The site on this HypC/HybG/HupF family hydrogenase formation chaperone, from an unclassified Nocardia, posed a mixed chemical problem. Its strands and loops set leucine, isoleucine and proline among aspartates and arginines, so a binder had to cover nonpolar surface without stranding the charges beside it. All structures and outcomes described here were computed, and no affinity was measured.

Target sequence: MCLGIPGRVLDILDGYHDQIALIDVSGEQRKVNIGLLGDDPARPGDWVIIHMGFVVEKTDEAGAAAVLDGLRLLQRGDQL

Starting nanobody: EVQLVESGGGLVQAGGSLRLSCVASGINANLDYAAWYRQPPGNERDWVATIAGSTTNYADSVKGRFTVSRDNAKNTLYLQMNSLEPEDTATYYCWDRNNKIWGQGTLVTVSS

Predicted starting complex, target first:
């Protein structure tokens, strides 16, 4: 949980054997590998957690917000 | 054998509007997951907008100006392009993700 960055899937890119998605990460669009998801592939609109250039799990909007809140807390020490 | 045919491209002045259409035909043709891409002259094909089920997503460069929509009864994907800028000049392609088929493209030229 505390090592991931949340993002939202925008599209699954052609030309990468369905292994690369375009994902919105805090307003920046990035190409991210989704191959670790296996039989549960990402789709446009999904919320995901990204670690070291890979999507490692799917989540929902609340889960993504919780991860962002955790990152914000770590960045500012013990402030909320 | 699904085929996609784009239409609606043309020459338009900056600030103008165009509506592109992409008609899907063939047995089992549908556009449940479809997208618009564009290829500016001399550049690679860039993602523009996606519609998948009820979800729509847009590239930052077109957000607020372009609207993707679908008419399932007509098997037609639309791209409404408003407030066009010269940087929008490109060949626009319809992409059917489920059948993995591209259309042949329609040229949009935006003059300054």

Numbering ran sequentially along each chain, without an antibody scheme, and every swap was in the binder. In the starting model, framework W47 lay against target L10, D11 and L22. Binder Y33 and T50 hydrogen-bonded to target D11, CDR2 covered target P44, and R97 and K100 in CDR3 formed salt bridges with target D18. This design was the first reference.

With Y33S/T55P, predicted binding fell sharply. Y33 in CDR1 had bonded to target D11 and, like T55 in CDR2, rested on target P44. The mutant could not be placed reliably. Serine's short reach and proline's backbone constraint were both plausible causes.

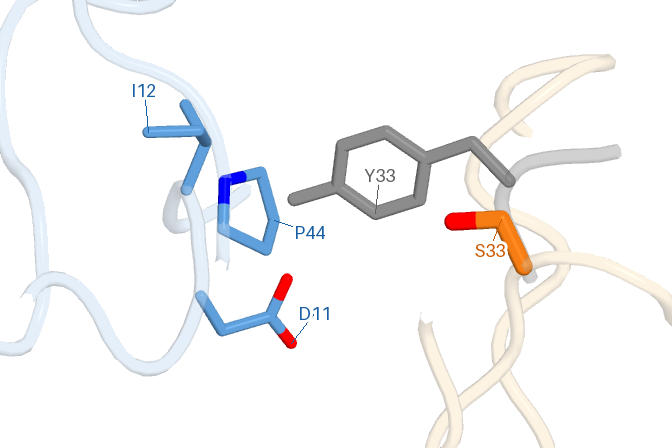
Y33S is shown near target D11, I12 and P44, with the old side chain gray, the new one orange and target residues blue. Here and below, any dashes link polar atoms that lie close in one sampled model; a bond that most other predictions lack is treated as absent in the text.

The predicted outcome of Y33H/R97N was a large loss of binding, with no dependable pose. Histidine shortened the aromatic side chain that had reached target D11 and P44. Asparagine lacked both the charge that R97 had offered target D18 and the long stem it had laid against target I12.

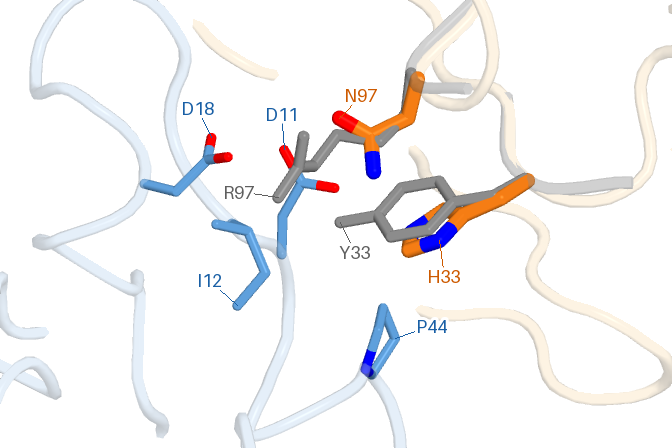
Y33H/R97N is overlaid on the earlier pose, with target D11, I12, D18 and P44.

The complex bearing A35Y/N57F/W95R was predicted to be far looser than the reference. N57 in CDR2 had hydrogen-bonded to target R8 and the L10 backbone, which phenylalanine's side chain could not do. A35 in CDR1 and W95 in CDR3 had only grazed target D11 and D14, respectively. Added bulk or charge may have interfered, but no trustworthy arrangement emerged.

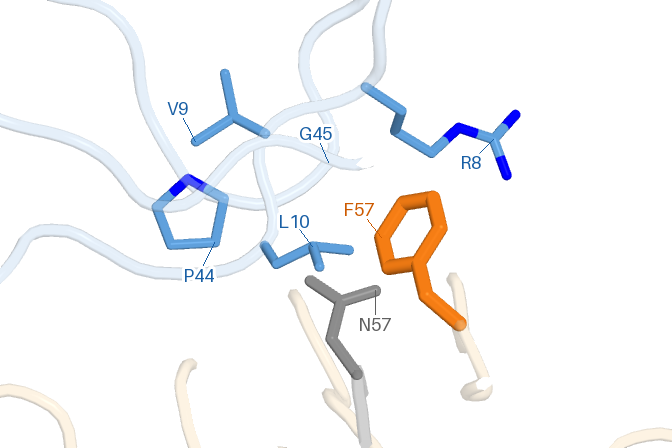
N57F is shown with target R8, V9, L10, P44 and G45.

With N57V/Y58W in CDR2, predicted binding rose, and this mutant became the reference. V57 gave up asparagine's hydrogen bonds but stayed against target L10, a natural partner for a nonpolar side chain. Y58 had brushed target Q29, whereas W58 made no lasting contact. Binder T50 moved its hydrogen bond from target D11 to the L10 backbone, and framework D60 lost its bond to target Q29 and sat near the like-charged target D24. Neither swap could be credited alone.

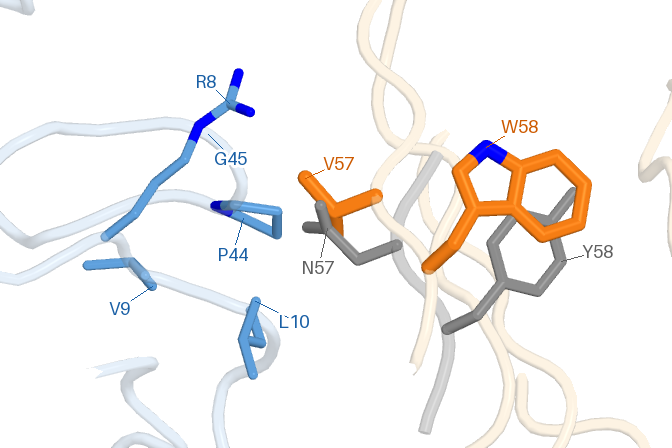
N57V/Y58W is shown with target R8, V9, L10, P44 and G45.

The outcome of Y33T was a loss of predicted binding. In the new reference, Y33 lay against target D11 and P44 and hydrogen-bonded to D11 and the I12 backbone. T33 held no steady contact, and binder T50 also slipped off target D11. Threonine's hydroxyl apparently sat too close to the main chain to stand in for tyrosine's.

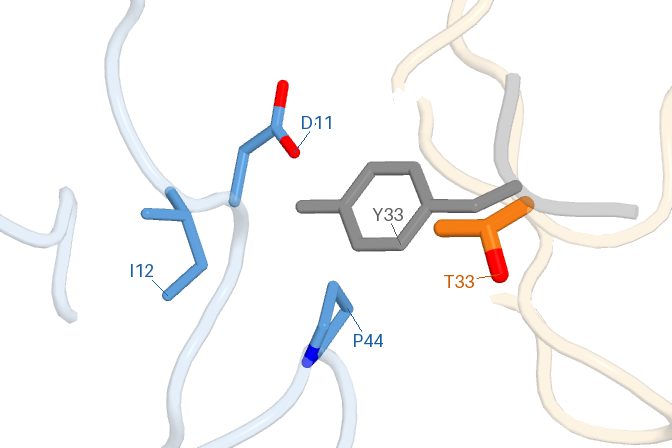
Y33T is shown with target D11, I12 and P44.

The modelled complex with Y33E/T55V was much looser than the reference. E33 traded tyrosine's contacts for a salt bridge with target R43, while V55 remained peripheral, skimming target R8, P44 and G45. Binder R97 lost its bridge to target D18 and came near the positive R43. The new ion pair seemed a poor return for what was lost.

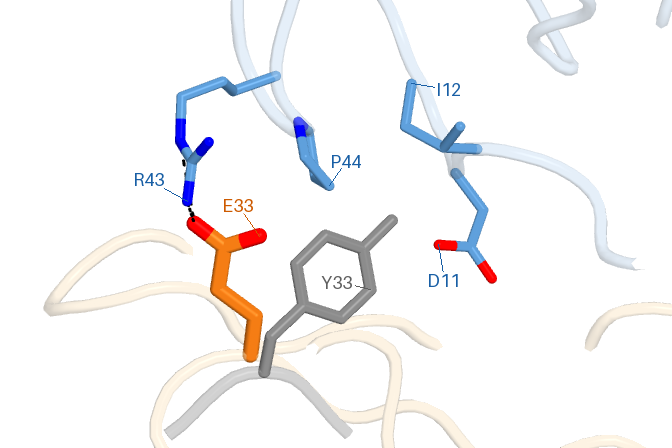
Y33E is shown with target D11, I12, R43 and P44.

With T50S in CDR2, predicted binding stayed put, and the reference was retained. Serine kept the hydrogen bond to the target L10 backbone and the contact with P44 but, a methyl group smaller, no longer leaned on D11. Binder Y33 left target D11 and I12 and met R43, while framework Y37 reached D11 and binder R97 formed a salt bridge with it. The aspartate had changed partners at no apparent cost.

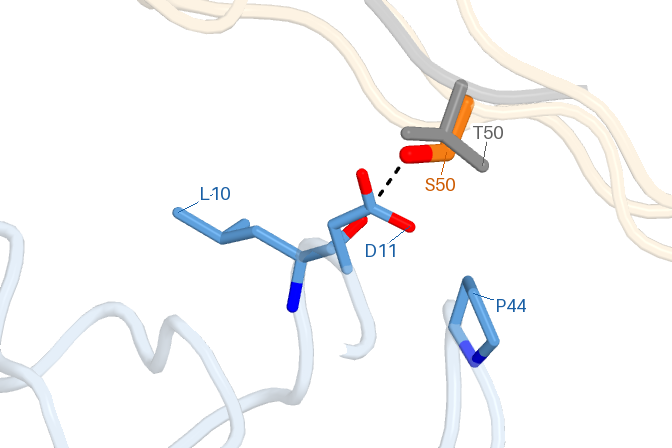
T50S is shown with target L10, D11 and P44.

The computed outcome of T55V/V57I/K100S was weaker binding. V55 stayed marginal, and I57 reached target P44 as well as L10, but S100 could not maintain lysine's salt bridge to target D18. Binder W95 gained contact with target I12 as T50 lost it with target D11. The missing charge was a plausible cause, though it was not isolated.

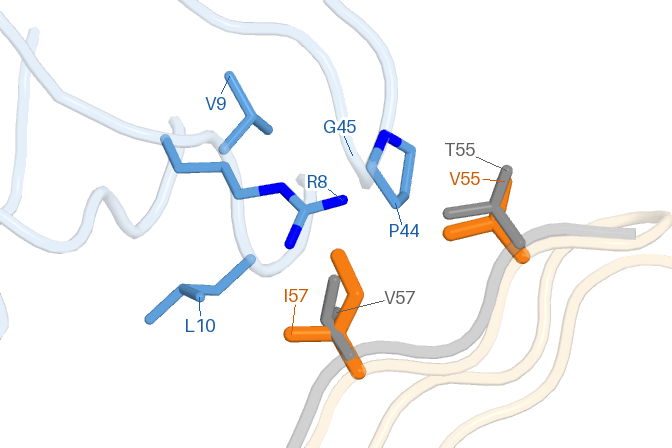
V57I and T55V are shown with target R8, V9, L10, P44 and G45.

The complex carrying A52L/R97N was expected to be far looser than the reference. Leucine added bulk where A52 in CDR2 had met target P44, and asparagine again replaced the arginine that spanned target I12 and D18. The model settled on no convincing pose, leaving the two effects unresolved.

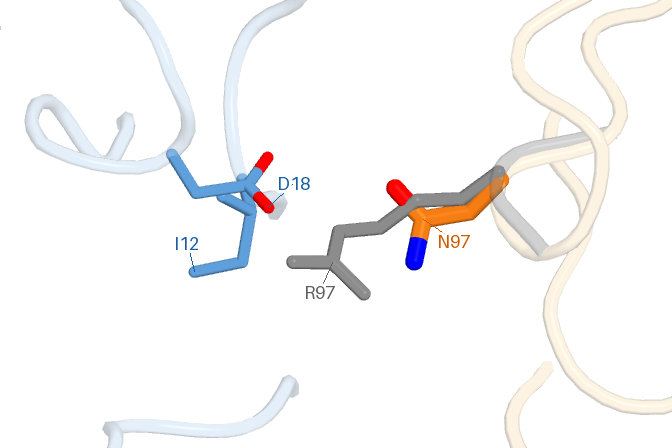
R97N is overlaid on the earlier pose, with target I12 and D18.

With Y33F, predicted binding went down. The ring still lay on target P44 and now met R43, but without a hydroxyl it could not bond to target D11 or the I12 backbone. T50S had shed the same bonds harmlessly, so the cost here probably arose because no new partner took up D11.

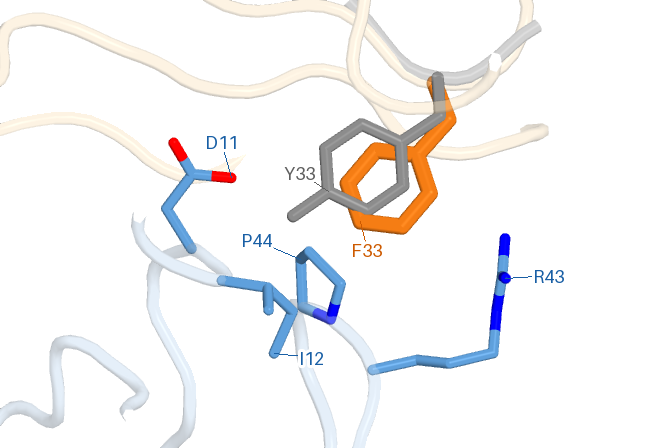
Y33F is shown with target D11, I12, R43 and P44.

The predicted result of W95Y/R97L was a steep loss of binding, with no reliable placement. Tyrosine offered a smaller ring where W95 had lain against target D14. Leucine might have suited target I12, but it could not replace arginine's pairing with target D18.

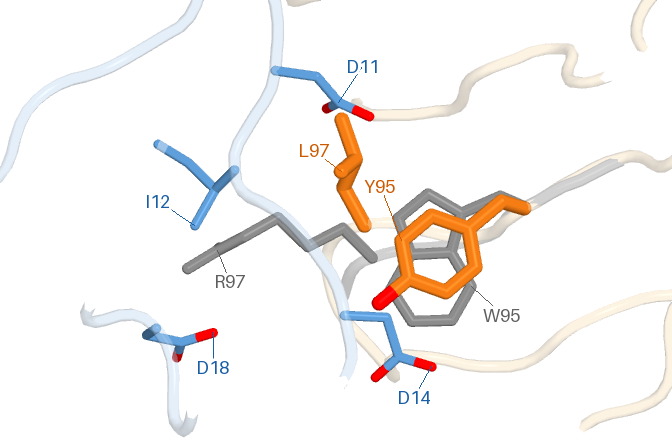
R97L/W95Y is overlaid on the earlier pose, with target D11, I12, D14 and D18.

The complex with A35G/T55R was modelled as much looser than the reference. R55 reached past threonine's faint contacts with target P44 and G45 to form a salt bridge with target D46, and G35 lost alanine's light touch on target D11. Binder Y33, W47 and T50 all stopped pressing against D11, suggesting that a bridge at the edge could not make up for a loosened centre.

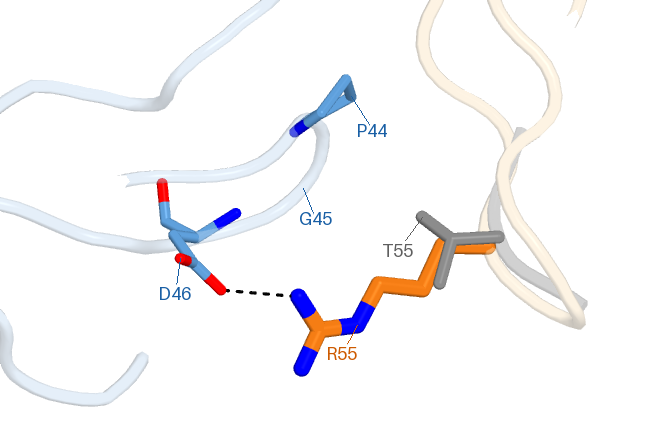
T55R is shown with target P44, G45 and D46.

With Y33L/T50E/A52W, predicted binding dropped heavily, and the pose became uncertain. Leucine removed Y33's hydrogen bonding, glutamate put an acid where T50 had adjoined the acidic target D11, and tryptophan filled alanine's place beside target P44. Repulsion, crowding or lost bonds could each have contributed.

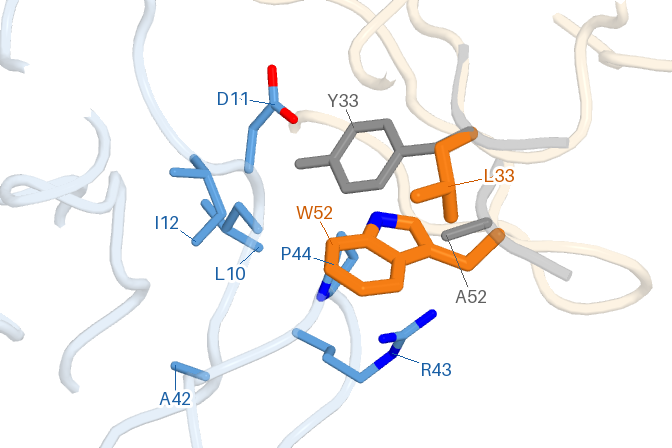
A52W and Y33L are overlaid on the earlier pose, with target L10, D11, I12, A42, R43 and P44.

The outcome of N28S/V57D/K100R was a large predicted loss, again without a credible pose. N28 in CDR1 had made no stable contact, and K100R preserved the positive charge that had faced target D18. V57D put a carboxylate where valine had covered target L10, the most obvious chemical mismatch, although it was not tested alone.

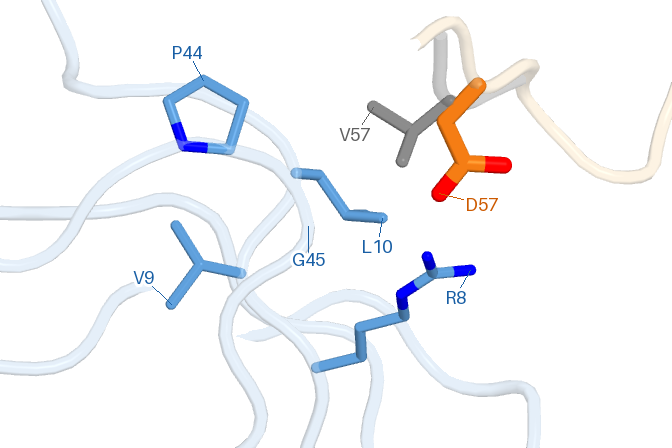
V57D is overlaid on the earlier pose, with target R8, V9, L10, P44 and G45.

The complex bearing V57Q was predicted to be far looser than the reference and could not be positioned with confidence. Valine's compact contact with target L10 had given way to a longer, flexible amide. Since the starting asparagine had held a pose here, length may have mattered along with polarity.

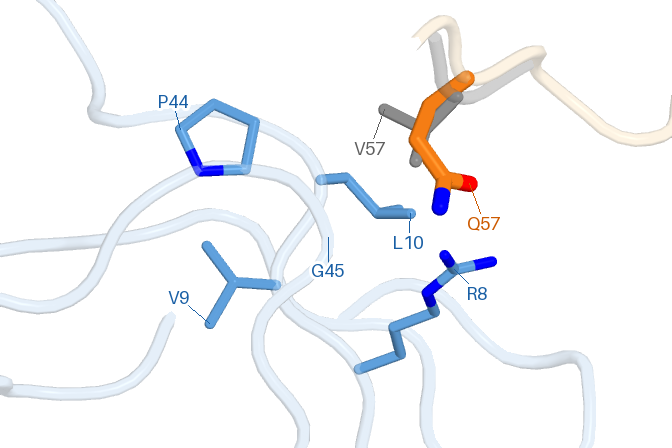
V57Q is overlaid on the earlier pose, with target R8, V9, L10, P44 and G45.

With A35S/T50S/W95Y, predicted binding went up, and this mutant became the reference. S35 hydrogen-bonded to target D11, which alanine had only grazed. S50 kept its hold on the target L10 backbone and P44, and Y95 took tryptophan's place against target D14. As with T50S alone, binder Y33 released target D11 and I12 while R97 gained a salt bridge to D11. The aspartate now had both a small donor and a countercharge.

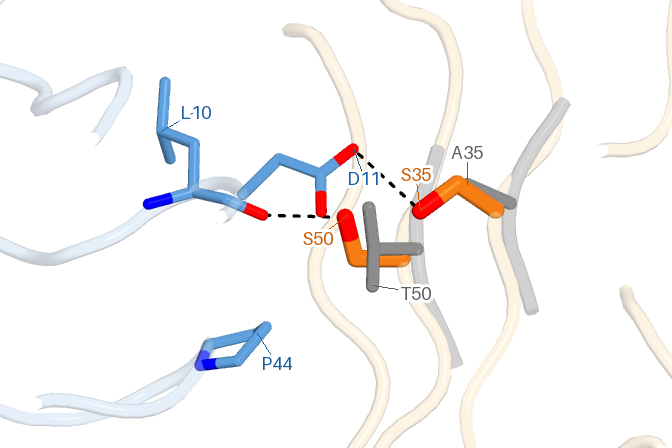
T50S and A35S are shown with target L10, D11 and P44.

The outcome of the reversion Y95W was no real change in predicted binding, so Y95 stayed. Tryptophan touched target D11 and I12 as well as D14, but the wider coverage brought no evident benefit. With either ring acceptable and T50S neutral alone, S35 was the likeliest source of the preceding gain.

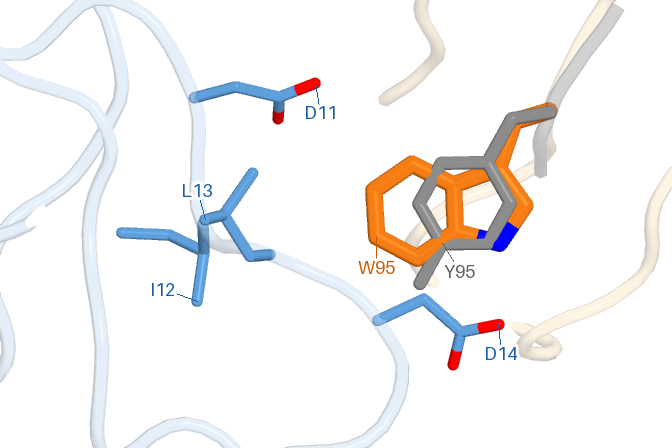
Y95W is shown with target D11, I12, L13 and D14.

The complex with A52E was predicted to be tighter than the reference, and the swap was kept. Glutamate preserved alanine's contact with target P44, lay along target R43 and formed a salt bridge with it. Binder Y33 came off P44, and binder R97 drew near R43, a repulsion the new acid may have softened. Unlike E33, E52 seemed to reach this arginine without sacrificing the bonds to target D11.

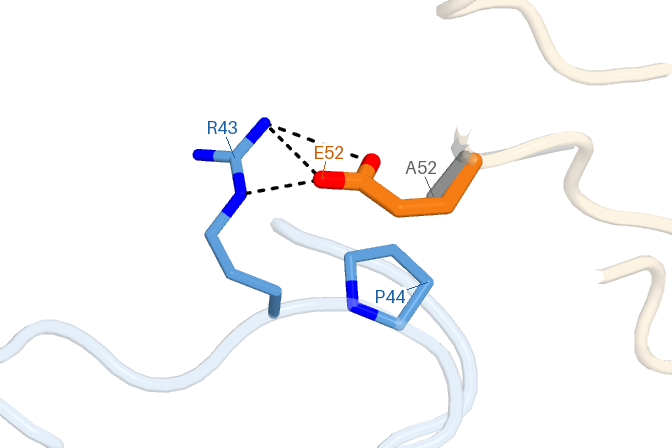
A52E is shown with target R43 and P44.

This mutant was the best overall, carrying A35S/T50S/E52 in place of A52/N57V/Y58W/W95Y. Its interface was modelled with confidence, and its predicted binding far exceeded that of the start.

Final nanobody: EVQLVESGGGLVQAGGSLRLSCVASGINANLDYASWYRQPPGNERDWVASIEGSTTVWADSVKGRFTVSRDNAKNTLYLQMNSLEPEDTATYYCYDRNNKIWGQGTLVTVSS

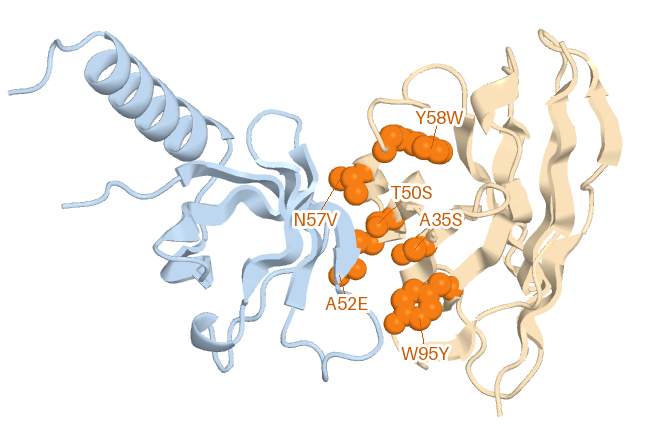
The final complex is shown with the target pale blue, the binder pale orange and the side chains that differ from the start as orange spheres.

The predictions favored a binder organized around target D11, with hydrogen bonds from S35 and Y37 and a salt bridge from R97. They favored nonpolar cover for target L10 from W47 and a compact V57, a small hydroxyl at binder position 50 for the L10 backbone, and glutamate at 52 for target R43 and P44. Target D14 was met by W102 and either tyrosine or tryptophan at 95, and target D18 by the positive K100.

The predictions disfavored glutamine at binder position 57 and threonine or phenylalanine at 33, although Y33 was tested only before its contacts shifted away. Removing the charge at 97 or 100, putting an acid at 50 or 57, and placing large hydrophobes at 52 also accompanied predicted losses, but only in combined swaps. A new salt bridge was favored only where the contacts around target D11 survived.